Interviewer: The site on Death-on-curing protein from Pseudomonadota mixes greasy helical surfaces with charged side chains and glycine-rich loops. A binder has to cover the nonpolar parts without leaving polar groups short of partners.

The target sequence is: MPRDYLTVADVLGMHIVLMQRYGGAGGVRDPGALEAALFRPQTGYYADIIAEAAALLESLAINHPFVDGNKRIAFAAADVFLRINGWCLKRPSMVIHKEMLQLFETGTFDIAHIEPWLREFAMTQE

The starting design, a 64-residue minibinder, is: ESRLLELLRSFVKYVEAMDDFFSLFDDSDSSEPSDSDINIAFAELKKFLKNGDEEEVLKFIEER

A model of the two together, with the target as the first chain:
């Protein structure tokens, strides 16, 4: 089946849900960065869906396309992207949270570290 | 019928199930005030979602 990629509209709606629930300033700081982050997985450069999800996660978190909530939307977008394509992240969410923060704290939040990390616990939903 | 509406309805449930995860982020990156057309559009979309007006939500998102 063809890959189902998240659109700008999808991610805008998801971001609004997150800001409404958790607070923070709404709005897009950099529309070009948002478009670029959502296109990056679609370039054909990445070997599989896990690499595509890692690229999406890195781009949204690092490019800061939104005023606030960039880490929340970055993880949510990557996880939802996997789920709508028949994958899931099979690890307790609180462990994932701790590991994600460790990547930020150690200065290793980049695709070279994110991709092997996601690969440890991403699996098909069969 | 609408892929976007199904995605967003599922996303609300997903966020509720992941509340402990998402509540722990200190996600205050920047709070610069902005009067850009995009920030005004976000304020309008928030109102449509709060009011449960699915047709207005779809129209708003499609125009973006």
């Amino acid at each position: 089946m063809p890959r189902d990629y998240l659109t700008v509209a999808d991610v805008l709606g998801m971001h609004i849900v997150l800001m409404q629930r958790y607070g923070g300033a709404g709005g897009v700081r950099d529309p070009g960065a948002l478009e670029a982050a959502l296109f990056r997985p679609q370039t054909g450069y990445y070997a599989d869906i896990i690499a595509e999800a890692a690229a999406l996660l890195e781009s949204l978190a690092i490019n800061h396309p939104f005023v606030d909530g960039n880490k929340r939307i970055a993880f949510a977008a990557a996880d939802v992207f996997l789920r709508i394509n028949g994958w899931c992240l099979k690890r307790p969410s609180m462990v994932i949270h701790k590991e994600m923060l460790q990547l930020f704290e150690t200065g290793t939040f980049d695709i070279a570290h994110i991709e092997p990390w996601l690969r440890e616990f991403a699996m098909t939903q069969e | 019928e609408s892929r976007l509406l199904e995605l967003l309805r599922s996303f609300v449930k997903y966020v509720e199930a992941m509340d402990d995860f998402f509540s722990l982020f200190d996600d205050s990156d920047s709070s610069e005030p902005s009067d850009s057309d995009i920030n005004i559009a976000f304020a309008e979309l928030k109102k449509f979602l709060k009011n449960g007006d699915e047709e207005e939500v779809l129209k708003f998102i499609e125009e973006r």

How do the two meet?

Designer: The binder's first helix lies along the target, with hydrophobic side chains in contact and salt bridges near either end. All structures and binding outcomes here are computed rather than measured.

Interviewer: Is the L4->Y candidate a stronger binder than the starting design?

Designer: No, it is predicted to be about equivalent. In the first helix, the binder's L4 only grazes target A9 and D10. Tyrosine rests against both, but the fuller contact brings no clear benefit, so leucine stays.

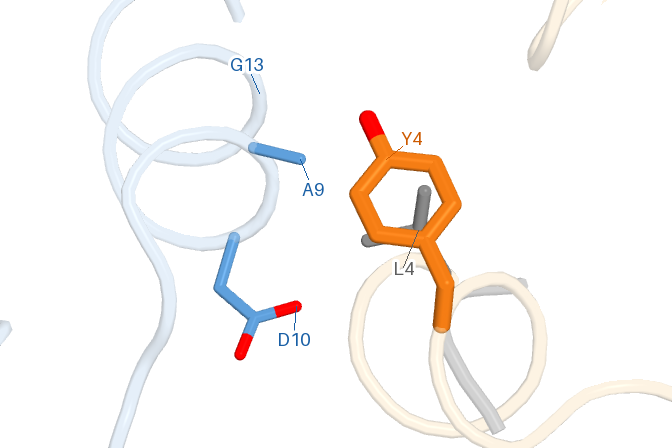
L4->Y is shown near target A9, D10 and G13, with the old side chain gray, the new one orange and target residues blue. Only one of the repeated predictions is pictured each time, with dashes for its possible hydrogen bonds; the text counts only contacts that most of the models share.

Interviewer: In what direction, if any, would S30->D move binding?

Designer: Predicted binding stays put. The binder's loop residue S30 brushes target D68, while aspartate makes no lasting contact. That marginal touch seems to matter little.

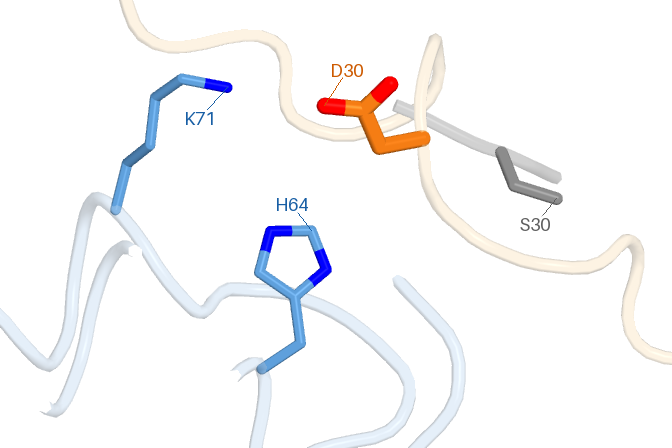
S30->D is shown with target H64 and K71, the old binder overlaid on the new pose.

Interviewer: Could D35->E boost affinity?

Designer: Yes, a boost is predicted, and E35 is carried forward. Neither side chain at this second-helix position holds on to the target. However, the pose shifts: binder Y14 meets target A76, and binder D37 settles against target A25 and hydrogen bonds to the G26 backbone. The benefit therefore looks indirect.

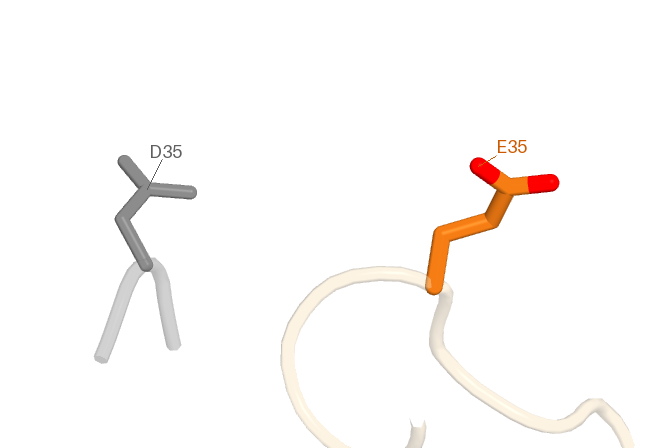
D35->E is shown with the old binder overlaid on the new pose and no target residue close enough to draw.

Interviewer: Is A41->R better, worse or the same as the best design so far?

Designer: Far worse, by prediction. The binder's A41, in the second helix, sits against target I16. Arginine lies against target Q20 instead, and binder D37 loses its hold on target A25 and G26. A long, charged side chain probably cannot fit where a methyl group meets a hydrophobic surface.

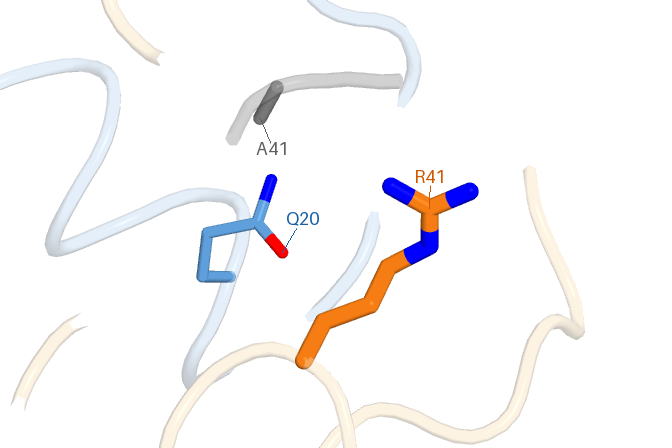
A41->R is shown with target Q20, the old binder overlaid on the new pose.

Interviewer: Is the interaction likely to be reinforced by R64->F?

Designer: No, it is expected to weaken. The binder's terminal R64 both leans on target Q20 and hydrogen bonds to it. Phenylalanine keeps the contact, but its ring cannot supply that bond, which may explain the decline. Binder F60 also leaves target V17.

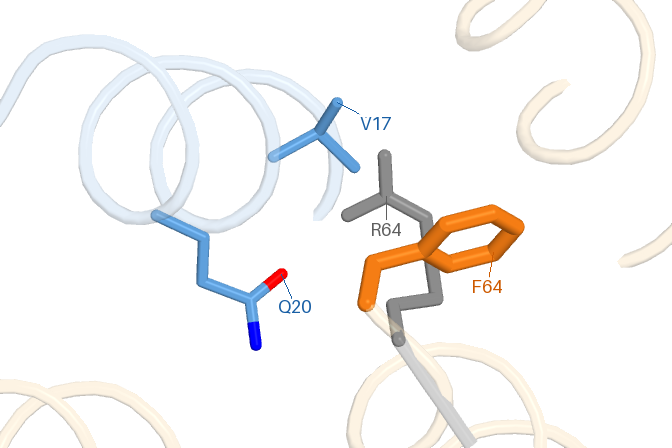
R64->F is shown with target V17 and Q20.

Interviewer: Does L7->F make a stronger binder than the best design so far?

Designer: No, the two are modelled as roughly equal. The binder's L7, in the first helix, contacts target D10, and phenylalanine also reaches L6, M14 and V80. Losses elsewhere may offset this, including the salt bridge from binder R3 to target D4 and the hydrogen bond from binder D37 to target G26.

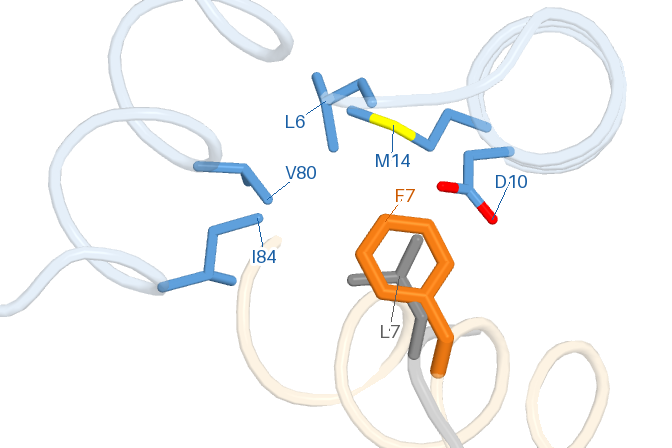
L7->F is shown with target L6, D10, M14, V80 and I84.

Interviewer: Which way, if any, would F11->Y move binding?

Designer: Downward, in the prediction. From the first helix, the binder's F11 nestles among target M14, V17, L18, A76 and V80. Tyrosine hydrogen bonds to the M14 backbone but loses L18. Burying a hydroxyl means stripping water from it, and in so greasy a pocket the new bond probably does not repay that cost.

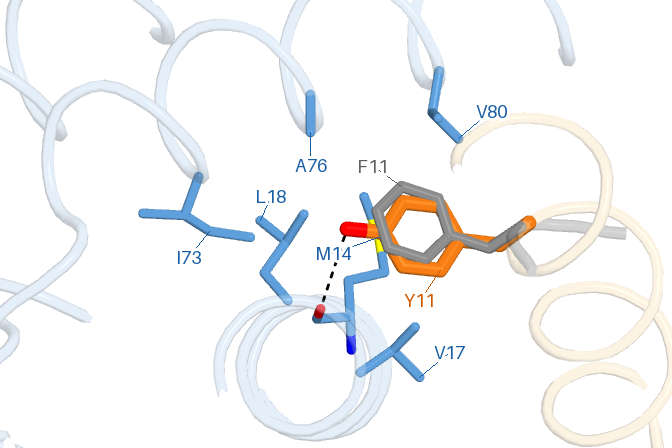
F11->Y is shown with target M14, V17, L18, I73, A76 and V80.

Interviewer: Could L4->V raise affinity?

Designer: No, computed binding stays about level. In the best design so far, binder L4 contacts target A9 and D10, while valine keeps only A9. With tyrosine also tolerated, this position seems fairly indifferent to size.

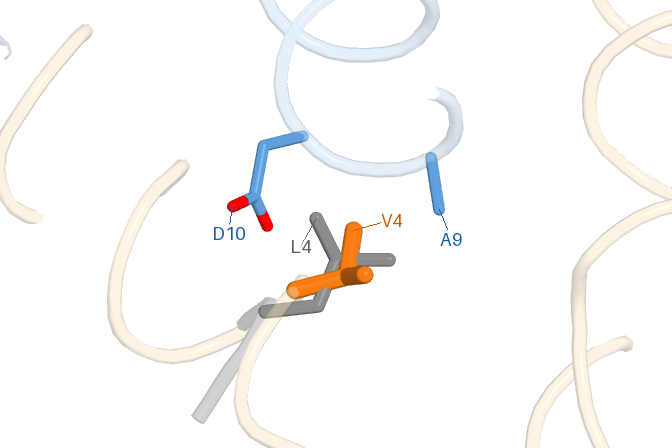
L4->V is shown with target A9 and D10.

Interviewer: Does D37->E leave binding better, worse or the same?

Designer: It is predicted to be worse. The binder's D37, in the second helix, fits against target A25 and G26 and bonds to the G26 backbone. Glutamate finds no stable contact, and binder A41 and E44 come away from target I16 and V28, respectively. The charge is unchanged, so the extra methylene probably spoils the fit.

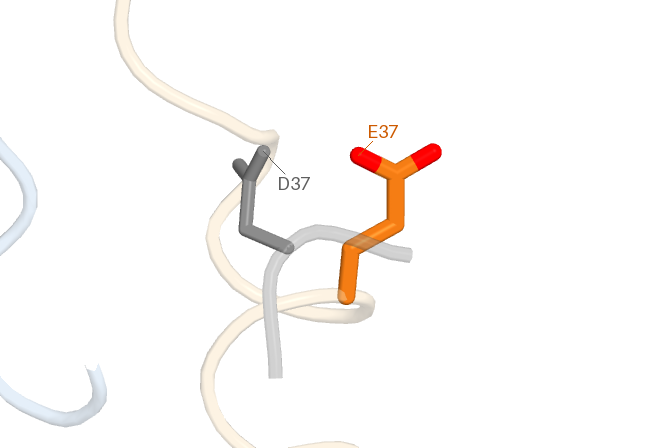
D37->E is shown with the old binder overlaid on the new pose and no target residue within drawing range.

Interviewer: Is F21->L likely to reinforce the interaction?

Designer: No, the prediction leaves it much as it is. Late in the binder's first helix, leucine touches the same target residues as phenylalanine: F75, S93, I96 and H97. This suggests that the patch accepts hydrophobic bulk with or without a ring. F21 stays.

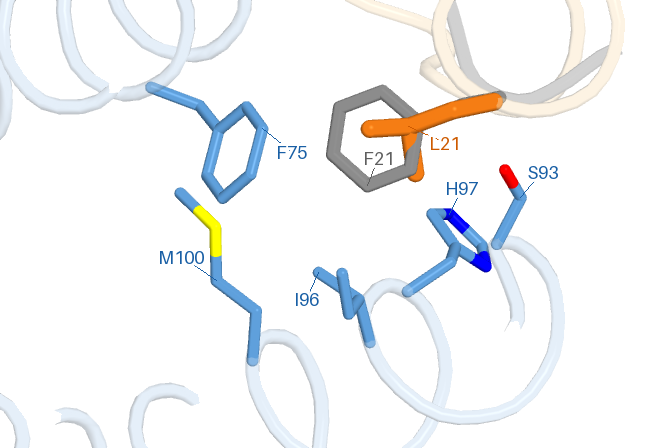
F21->L is shown with target F75, S93, I96, H97 and M100.

Interviewer: Is the F60->L candidate a stronger binder?

Designer: No, it is modelled as weaker. The binder's F60 reaches from the third helix to target V17, whereas leucine apparently falls short. That contact also disappears with L4->V at no clear cost, so accompanying changes may contribute, such as binder E44 leaving target V28.

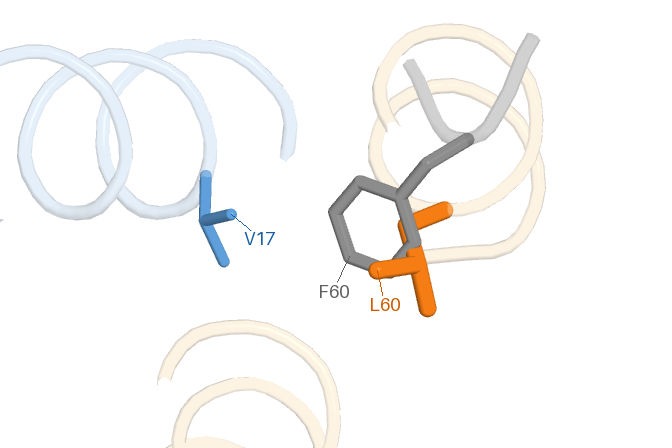
F60->L is shown with target V17.

Interviewer: In what direction, if any, would D37->N take binding?

Designer: Predicted binding goes down. Asparagine is about the size of aspartate, yet it loses the contacts with target A25 and G26, and other second-helix residues let go of target A9, I16 and V28. Taken with glutamate, this suggests that both length and charge matter here.

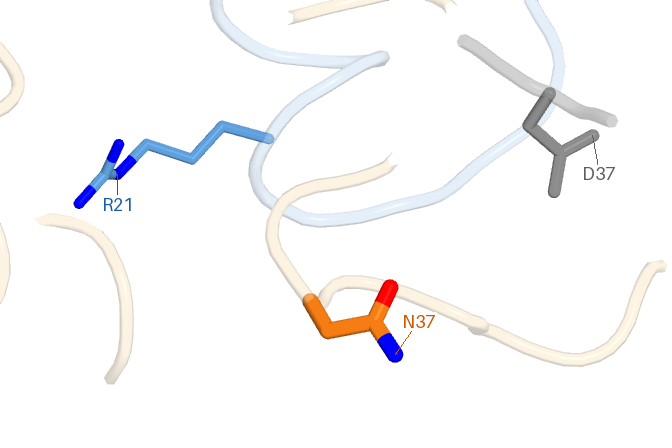
D37->N is shown with target R21, the old binder overlaid on the new pose.

Interviewer: Could I38->M boost binding?

Designer: No, a reduction is expected. In the second helix, binder I38 rests on target M19. Methionine merely skims target M19, Q20, Y22 and G23, and the binder's neighbouring D37 loses its contacts. The stiffer, branched isoleucine may seat this stretch better.

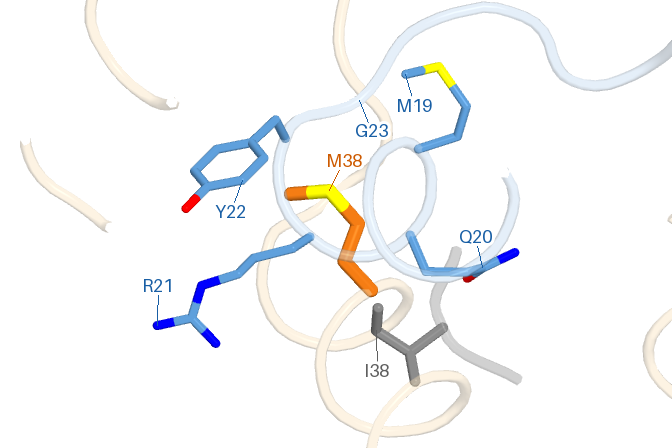
I38->M is shown with target M19, Q20, R21, Y22 and G23.

Interviewer: How does L8->Y compare with the best design so far?

Designer: Its computed binding is worse. The binder's L8, in the first helix, covers target G13 and M14. Tyrosine keeps G13, touches D10 and hydrogen bonds to the A9 backbone, but gives up M14. As at position 11, a new hydrogen bond seems a poor exchange for hydrophobic fit.

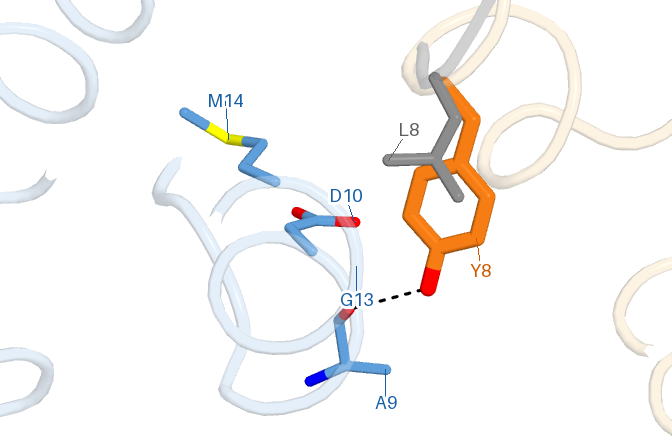
L8->Y is shown with target A9, D10, G13 and M14.

Interviewer: Would E32->Y reinforce the interaction?

Designer: No, it is predicted to undermine it. The binder's loop residue E32 only brushes target G23, and tyrosine has no persistent partner. Nearby loop residues gain hydrogen bonds while binder F60 leaves target V17, so the contacts offer no clear explanation.

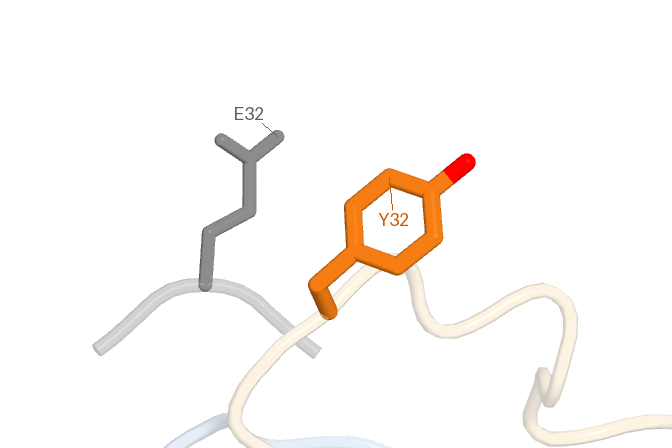
E32->Y is shown with the old binder overlaid on the new pose and no target residue near enough to draw.

Interviewer: Is the D29->T candidate stronger than the best design so far?

Designer: Yes, it is predicted to be stronger, and T29 is carried forward alongside E35. The binder's loop residue D29 lies close to target D68, putting two negative charges together. Neutral threonine makes no lasting contact itself, but binder D27 gains a hydrogen bond to the backbone of target N70. Relieving the repulsion plausibly lets the loop settle.

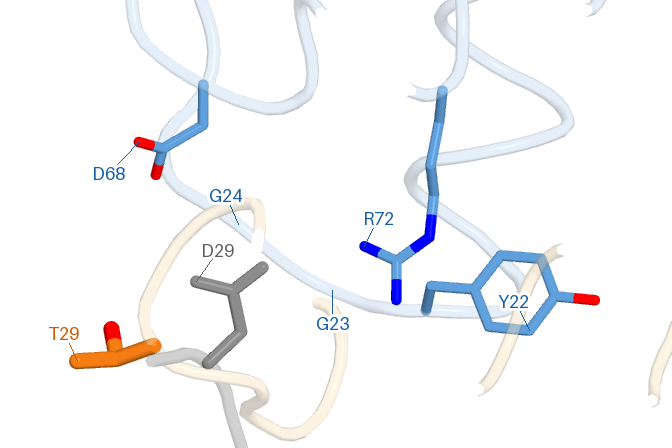
D29->T is shown with target Y22, G23, G24, D68 and R72.

Interviewer: Which way, if any, would Y14->E move binding?

Designer: Neither way appreciably, according to the prediction, so Y14 stays. This tyrosine in the binder's first helix hydrogen bonds to target D79 and lies against D79, V80 and R83. Glutamate forms a salt bridge with R83 but also sits near the negative D79, so gains and losses may cancel.

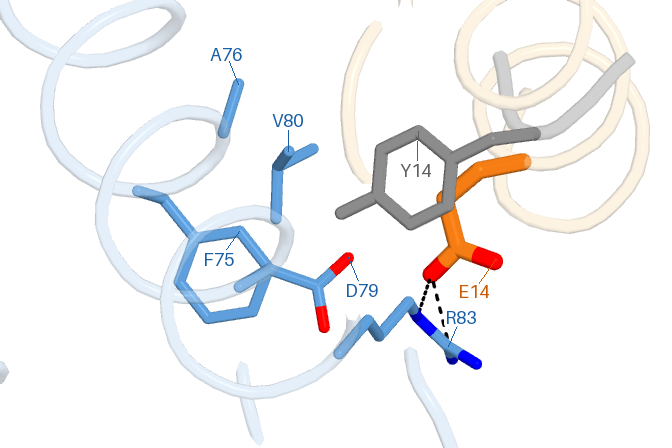
Y14->E is shown with target F75, A76, D79, V80 and R83.

Interviewer: Which design comes out best overall?

Designer: The one carrying D29->T/D35->E. Its predicted binding is far better than that of the starting design, and its interface is modelled with confidence.

Its sequence is: ESRLLELLRSFVKYVEAMDDFFSLFDDSTSSEPSESDINIAFAELKKFLKNGDEEEVLKFIEER

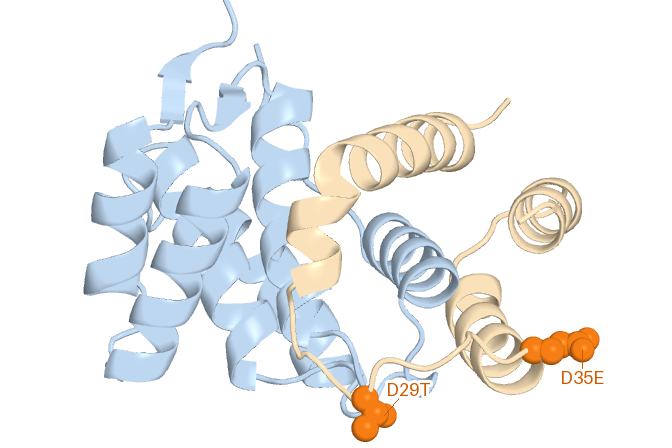
The whole final complex is shown with the target pale blue, the binder pale orange and the side chains of D29->T/D35->E as orange spheres.

Interviewer: What does this target want from a binder?

Designer: The predictions favor a hydrophobic face on the first helix, with binder L8 on target G13 and M14, F11 in the pocket around target L18, and phenylalanine or leucine at position 21. Binder F22 and F25 around target R72, and the salt bridges from binder R3 and D19, also belong to the interface, though no substitution tests them.

Further along the binder, they favor aspartate at 37 against the target's G26 backbone, branched isoleucine at 38, small alanine at 41, phenylalanine at 60 and a hydrogen-bonding arginine at 64. Neutral threonine at 29 and glutamate at 35 are preferred even without firm contacts of their own, while positions 4, 7, 14 and 30 tolerate the substitutions tried.

They argue against a negative charge at binder position 29 beside target D68, tyrosine in the hydrophobic sites at 8 and 11, and above all a long, charged side chain at 41.